The target is a bacterial STAS/SEC14 domain-containing protein. Its binding site combines nonpolar helical surfaces with charged side chains and a neighbouring strand.

Target sequence: MAIAFNYIVENDLFRVKASGKDENLEEVNAYGMVIIKAALDHGSVRVLCDESCLEYSLGTIDTFESARFISQHAPKIAKIAILCRAEDFDTAIFWETVAVNRGLQVRVFNRADKAEEWLNIS

The starting design is a 66-residue minibinder: MEEDEDDEEEREERREIKKRILKSFKKLEKKAVKEAKKNPEGRRKFEEHKGIFEEFAKLFAEPEDQ

All structures and binding outcomes here are computed predictions, not measurements. Each trial makes replacements in the binder and is compared with the reference, the best design so far, initially the starting one.

Trial 1. What does p.Leu59Ile do in binder helix 2, where leucine rests against target Val98 and Asn101?

Result: The variant is level with the reference by the score. Isoleucine keeps both contacts, suggesting that either nonpolar shape fits. A salt bridge appears between binder Asp6 and target Lys114, without evident benefit.

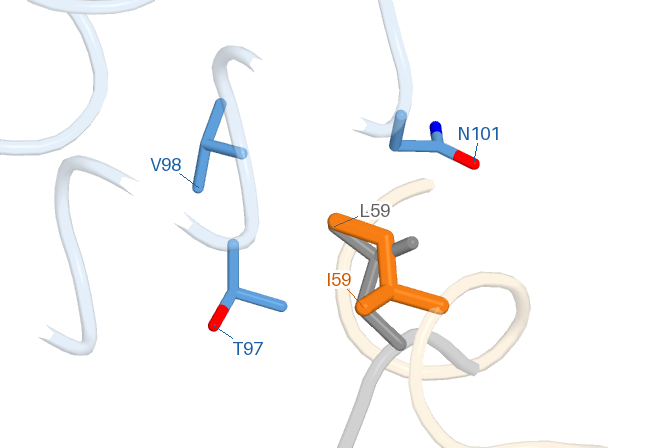
Replacement p.Leu59Ile near target Thr97, Val98 and Asn101, with the old side chain gray, the new one orange and target residues blue. Throughout, dashed lines are the polar contacts of just the one model drawn; only those that persist from model to model count as bonds in the text.

Trial 2. How does p.Glu10Tyr fare in helix 1, where glutamate forms a salt bridge with target Arg107?

Result: The score is about the same. Tyrosine lies against target Arg107 and Glu96, hydrogen bonding to the latter. Binder Arg14 loses its side-chain contact with Arg107, while binder Asp7 takes over the salt bridge, perhaps compensating.

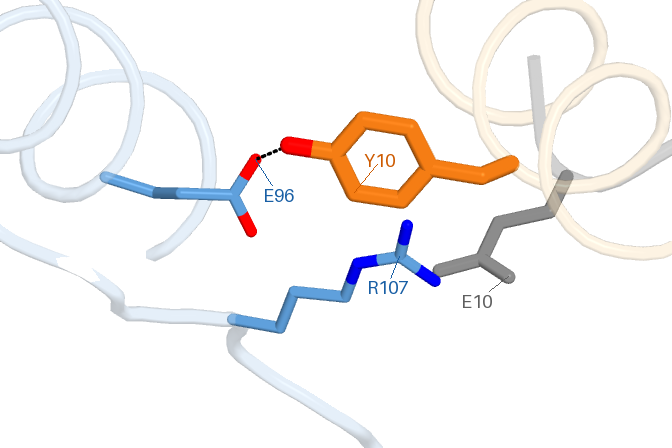
Replacement p.Glu10Tyr near target Glu96 and Arg107, with the old binder laid onto the new pose.

Trial 3. What follows from p.Lys18Arg with p.Leu59Ile, when the helix 1 lysine touches target Ile93 and the leucine touches Val98 and Asn101?

Result: Neither design is superior by the score. Binder Arg18 only grazes target Ile93, Glu96 and Thr97, and Ile59 keeps leucine's partners. Both replacements preserve chemical character, which may explain the tie.

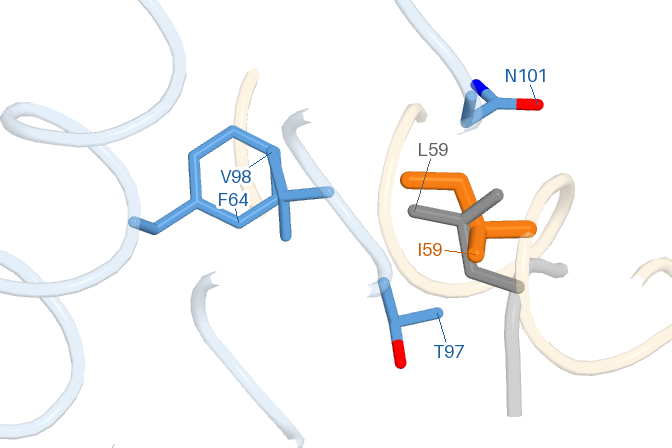
Replacement p.Leu59Ile near target Phe64, Thr97, Val98 and Asn101.

Trial 4. How do p.Ile21Asn and p.His49Asn fare, given that the helix 1 isoleucine contacts target Ile93 and Phe94, and the helix 2 histidine contacts Ile61?

Result: The pair is superior by the score and becomes the reference. Binder Asn21 still touches target Phe94 and adds a hydrogen bond to the backbone of Asp90, while Asn49 remains against Ile61. The new bond may outweigh binder Phe60's lost contacts with target Phe94 and Thr97, but neither replacement can be credited alone.

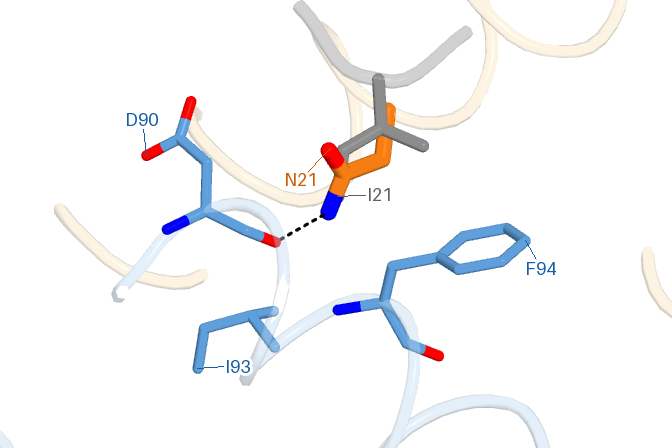
Replacement p.Ile21Asn near target Asp90, Ile93 and Phe94.

Trial 5. What happens with p.Glu13Lys and p.Asn21Gly in helix 1, where glutamate brushes target Phe89 and asparagine engages Asp90 and Phe94?

Result: By the score, this variant is far inferior. Binder Lys13 finds no steady partner, and Gly21 loses the hydrogen bond and hardly reaches target Phe94. Binder Lys18 shifts from target Ile93 to Thr97, while the Glu10 salt bridge and Leu28's contact with target Ile61 disappear. Glycine probably leaves a gap and loosens the helix, though the charge reversal may contribute.

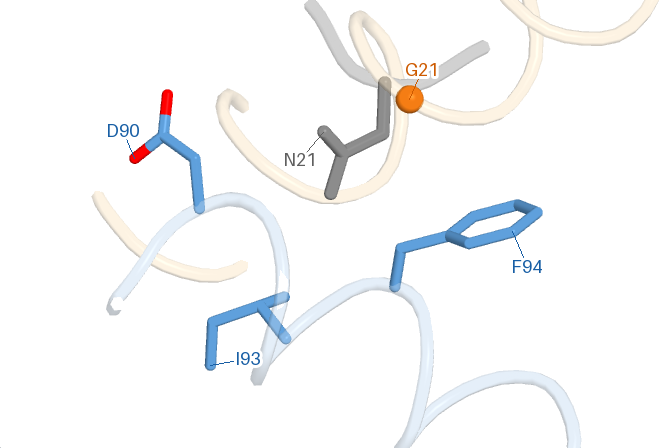
Replacement p.Asn21Gly near target Asp90, Ile93 and Phe94.

Trial 6. Binder Glu10 pairs with target Arg107. Binder Arg14 lies against target Ile93 and the like-charged Arg107, forms a salt bridge with Glu96 and hydrogen bonds to the Val108 backbone. What do p.Glu10Ala and p.Arg14Glu do?

Result: The design is far inferior by the score, and no reliable binding pose emerges. Alanine cannot form a salt bridge, and Glu14 would probably repel target Glu96. Their separate effects are unresolved.

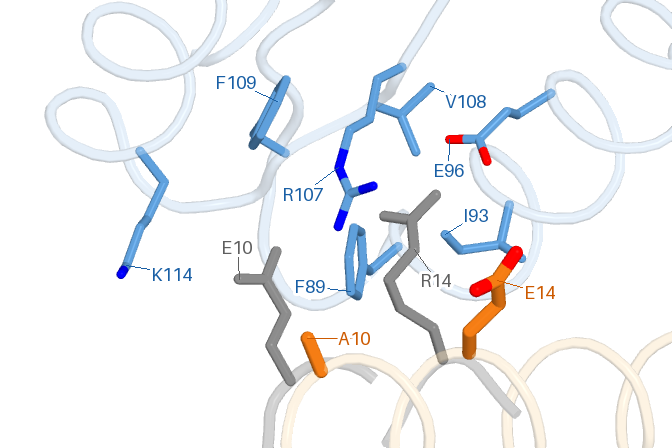
Replacements p.Arg14Glu and p.Glu10Ala, laid onto the earlier pose, near target Ile93, Glu96, Arg107 and Val108.

Trial 7. What of p.Phe25Tyr with p.Gly51Ile, when the helix 1 phenylalanine contacts target Thr60 and Phe94, and the helix 2 glycine has no steady partner?

Result: This combination is inferior by the score. Binder Tyr25 keeps both contacts and Ile51 just reaches target Arg68, so the contacts do not explain the loss. Either the added hydroxyl or the added bulk could be responsible.

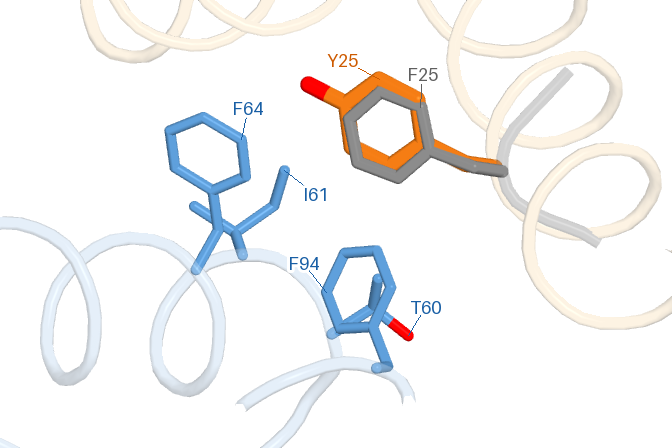
Replacement p.Phe25Tyr near target Thr60, Ile61, Phe64 and Phe94.

Trial 8. How does p.Arg14Lys fare on its own, at the position touching target Ile93, Glu96, Arg107 and Val108?

Result: The score marks it as far inferior, and the prediction settles on no trustworthy pose. Positive charge alone seems insufficient. Arginine's flat guanidinium group can probably reach the Glu96 side chain and Val108 backbone together, as lysine's single amino group may not.

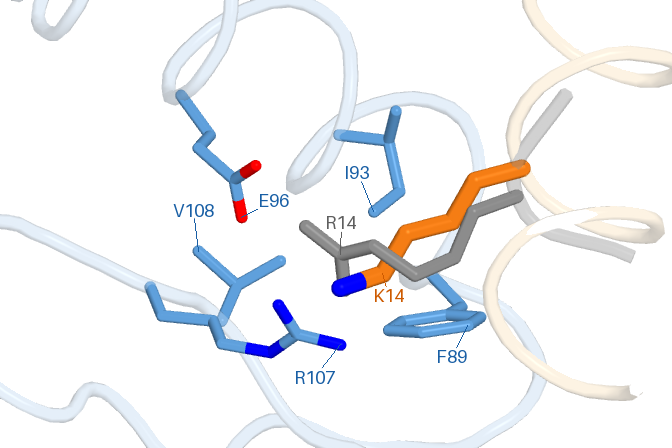
Replacement p.Arg14Lys, laid onto the earlier pose, near target Ile93, Glu96, Arg107 and Val108.

Trial 9. What do p.Asn21Phe and p.Asn49Arg bring, where the first asparagine meets target Asp90 and Phe94, and the second meets Ile61?

Result: They leave the design far inferior by the score, with its placement uncertain. Both side chains are larger and may crowd the interface, and phenylalanine cannot make the hydrogen bond to Asp90. This trial cannot separate them.

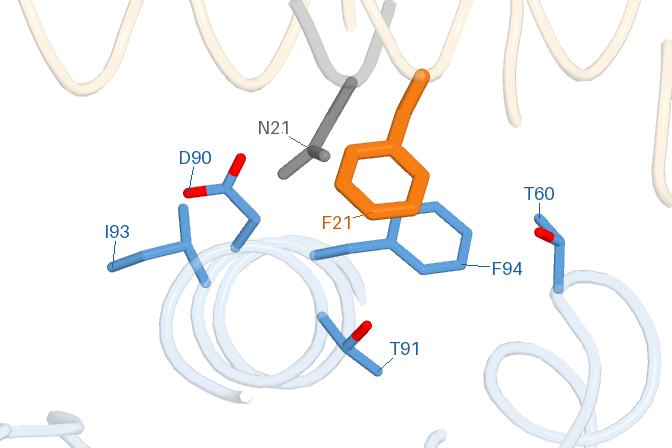
Replacement p.Asn21Phe near target Asp90, Thr91, Ile93 and Phe94.

Trial 10. What comes of p.Glu10Asp, which shortens the acid paired with target Arg107?

Result: The score is essentially unchanged. Binder Asp10 loses the salt bridge and only skims target Lys114, suggesting that this bridge is dispensable.

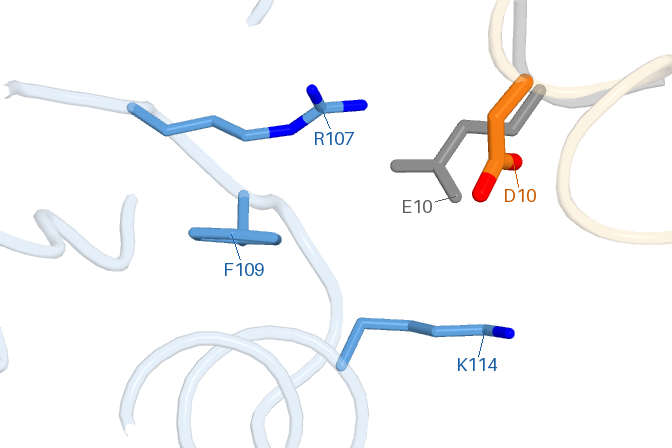
Replacement p.Glu10Asp near target Arg107, Phe109 and Lys114.

Trial 11. What does p.Glu55Asn do in helix 2, where glutamate lies against target Phe64 and forms a salt bridge with Arg102?

Result: The variant proves inferior by the score. Binder Asn55 keeps the Phe64 contact but, being shorter and neutral, loses the bridge. That charge pair therefore appears to matter.

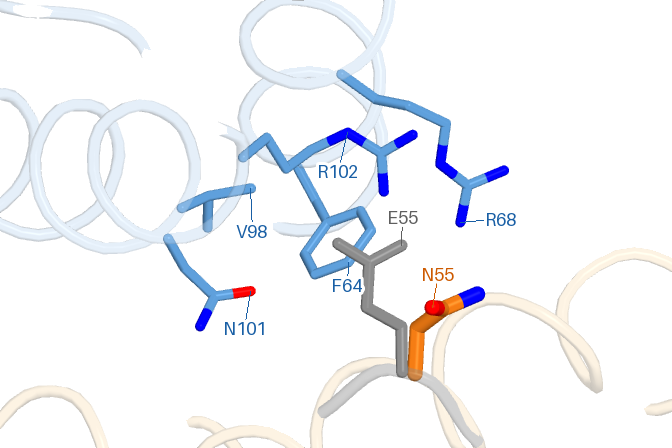
Replacement p.Glu55Asn near target Phe64 and Arg102.

Trial 12. How does p.Ala61Leu fare, at a helix 2 position with no steady target contact?

Result: It ties with the reference by the score. Leucine finds no lasting partner either, so its extra nonpolar surface probably adds nothing to the interface.

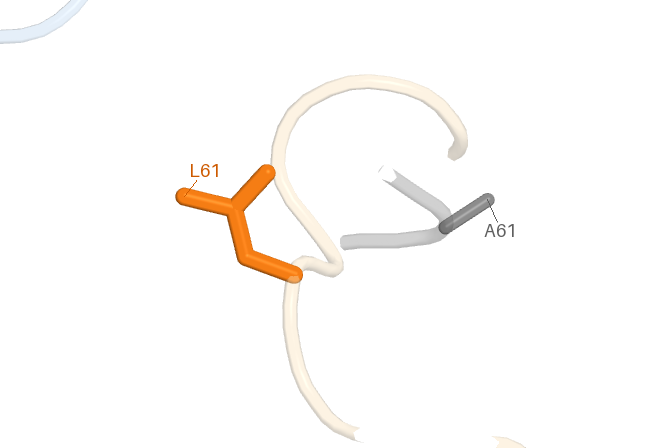
Replacement p.Ala61Leu, with the old binder laid onto the new pose and no target residue close enough to draw.

Trial 13. In the reference, helix 2 residue Phe56 grazes target Phe64, and binder Leu59 contacts target Asn101. What follows from p.Phe56Tyr with p.Leu59Ile?

Result: Superior by the score, this design becomes the reference. Binder Tyr56 settles against target Phe64, Phe94 and Val98, Ile59 touches Thr97 and Asn101, and binder Phe60 regains Thr97. Fuller packing is the likely reason. The earlier ties with p.Leu59Ile point toward tyrosine, but it is not tested alone and the two may cooperate.

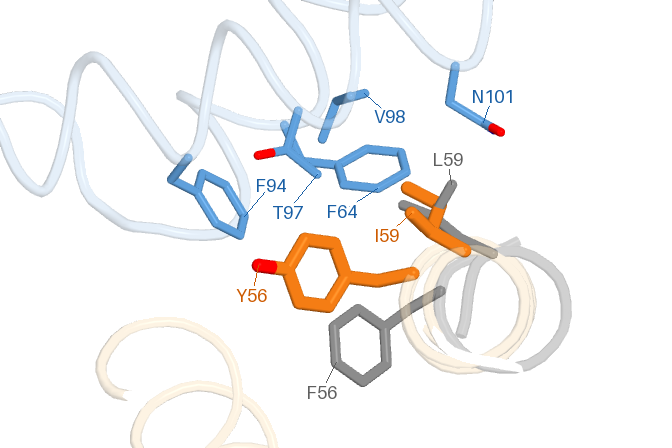
Replacements p.Phe56Tyr and p.Leu59Ile near target Phe64, Phe94, Thr97, Val98 and Asn101.

Trial 14. What does p.Asn21Phe do alone, replacing the side chain that touches target Phe94 and hydrogen bonds to the Asp90 backbone?

Result: It is far inferior by the score and yields no dependable pose. Since isoleucine binds here in the starting model without that hydrogen bond, the ring's bulk is probably the main problem.

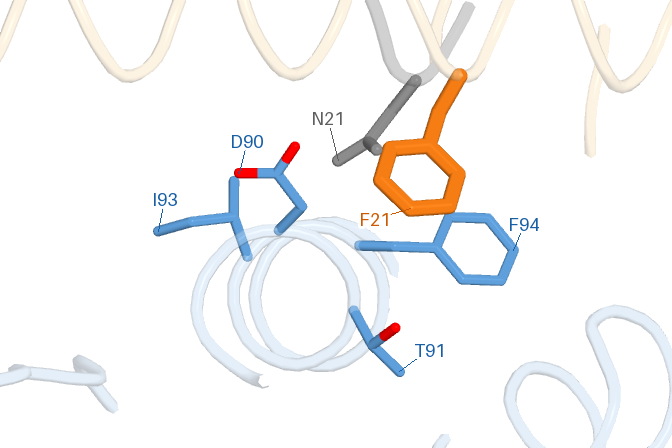
Replacement p.Asn21Phe near target Asp90, Thr91, Ile93 and Phe94.

Trial 15. How do p.Glu10Asp and p.Lys18Arg fare together, when glutamate pairs with target Arg107 and lysine leans on Ile93?

Result: The score shows no real difference. Binder Asp10 keeps the salt bridge this time, and Arg18 trades the Ile93 contact for a bridge to target Glu96. That exchange may be roughly even, particularly as binder Arg14 already pairs with Glu96 in the reference.

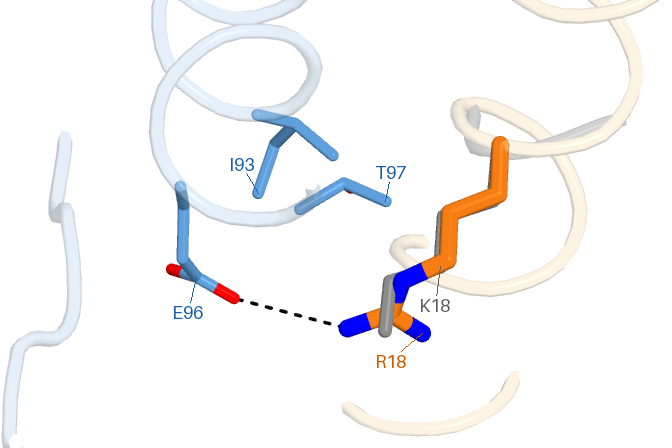
Replacement p.Lys18Arg near target Ile93, Glu96 and Thr97.

Trial 16. What happens with p.Phe25Met, where the ring contacts target Thr60 and Phe94?

Result: The variant is superior by the score and becomes the reference. Binder Met25 keeps only the Phe94 contact, while binder Tyr56 gains target Thr97. A slimmer, flexible nonpolar side chain may let neighbouring residues settle more closely.

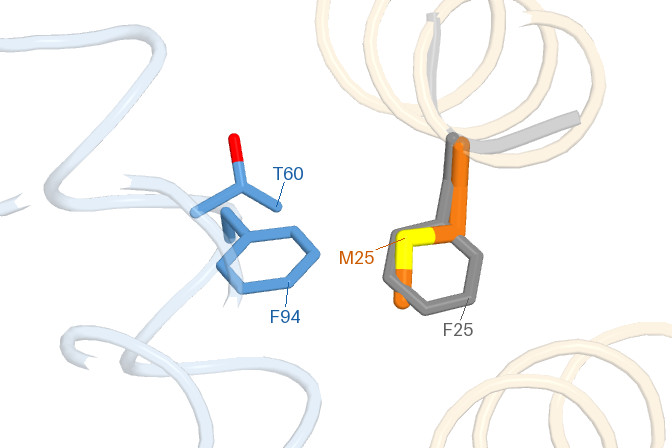
Replacement p.Phe25Met near target Thr60 and Phe94.

This last reference is the best design overall, carrying p.Ile21Asn, p.Phe25Met, p.His49Asn, p.Phe56Tyr and p.Leu59Ile. It is far superior to the start by the score, and its interface is predicted with confidence.

Final sequence: MEEDEDDEEEREERREIKKRNLKSMKKLEKKAVKEAKKNPEGRRKFEENKGIFEEYAKIFAEPEDQ

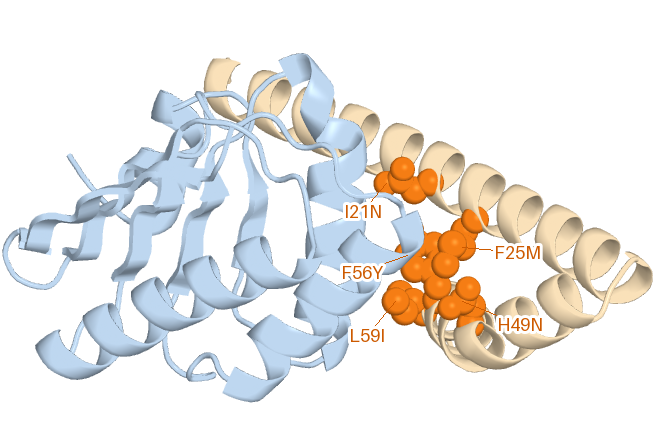
The final complex, with the target pale blue, the binder pale orange and side chains that differ from the start as orange spheres.

What does this target want from a binder? On helix 1, the predictions favor Arg14 reaching target Glu96 and the Val108 backbone, a compact Asn21 bonding to the Asp90 backbone, and flexible Met25 against Phe94. Binder Ile17, Arg20 and Leu28 also make contacts but are untested.

On helix 2, they favor an acid at position 55 for target Arg102, and Tyr56 with Ile59 over the patch around target Phe64, Phe94, Thr97 and Val98. Binder Asn49 and the untested Ile52 cover target Ile61. Binder positions 10, 18 and 61 tolerate some variation.

The predictions argue against lysine at binder position 14, phenylalanine at 21 and loss of the charge at 55. Glutamate at 14, glycine at 21 and tyrosine at 25 also look unfavorable, though each is tried only alongside another replacement.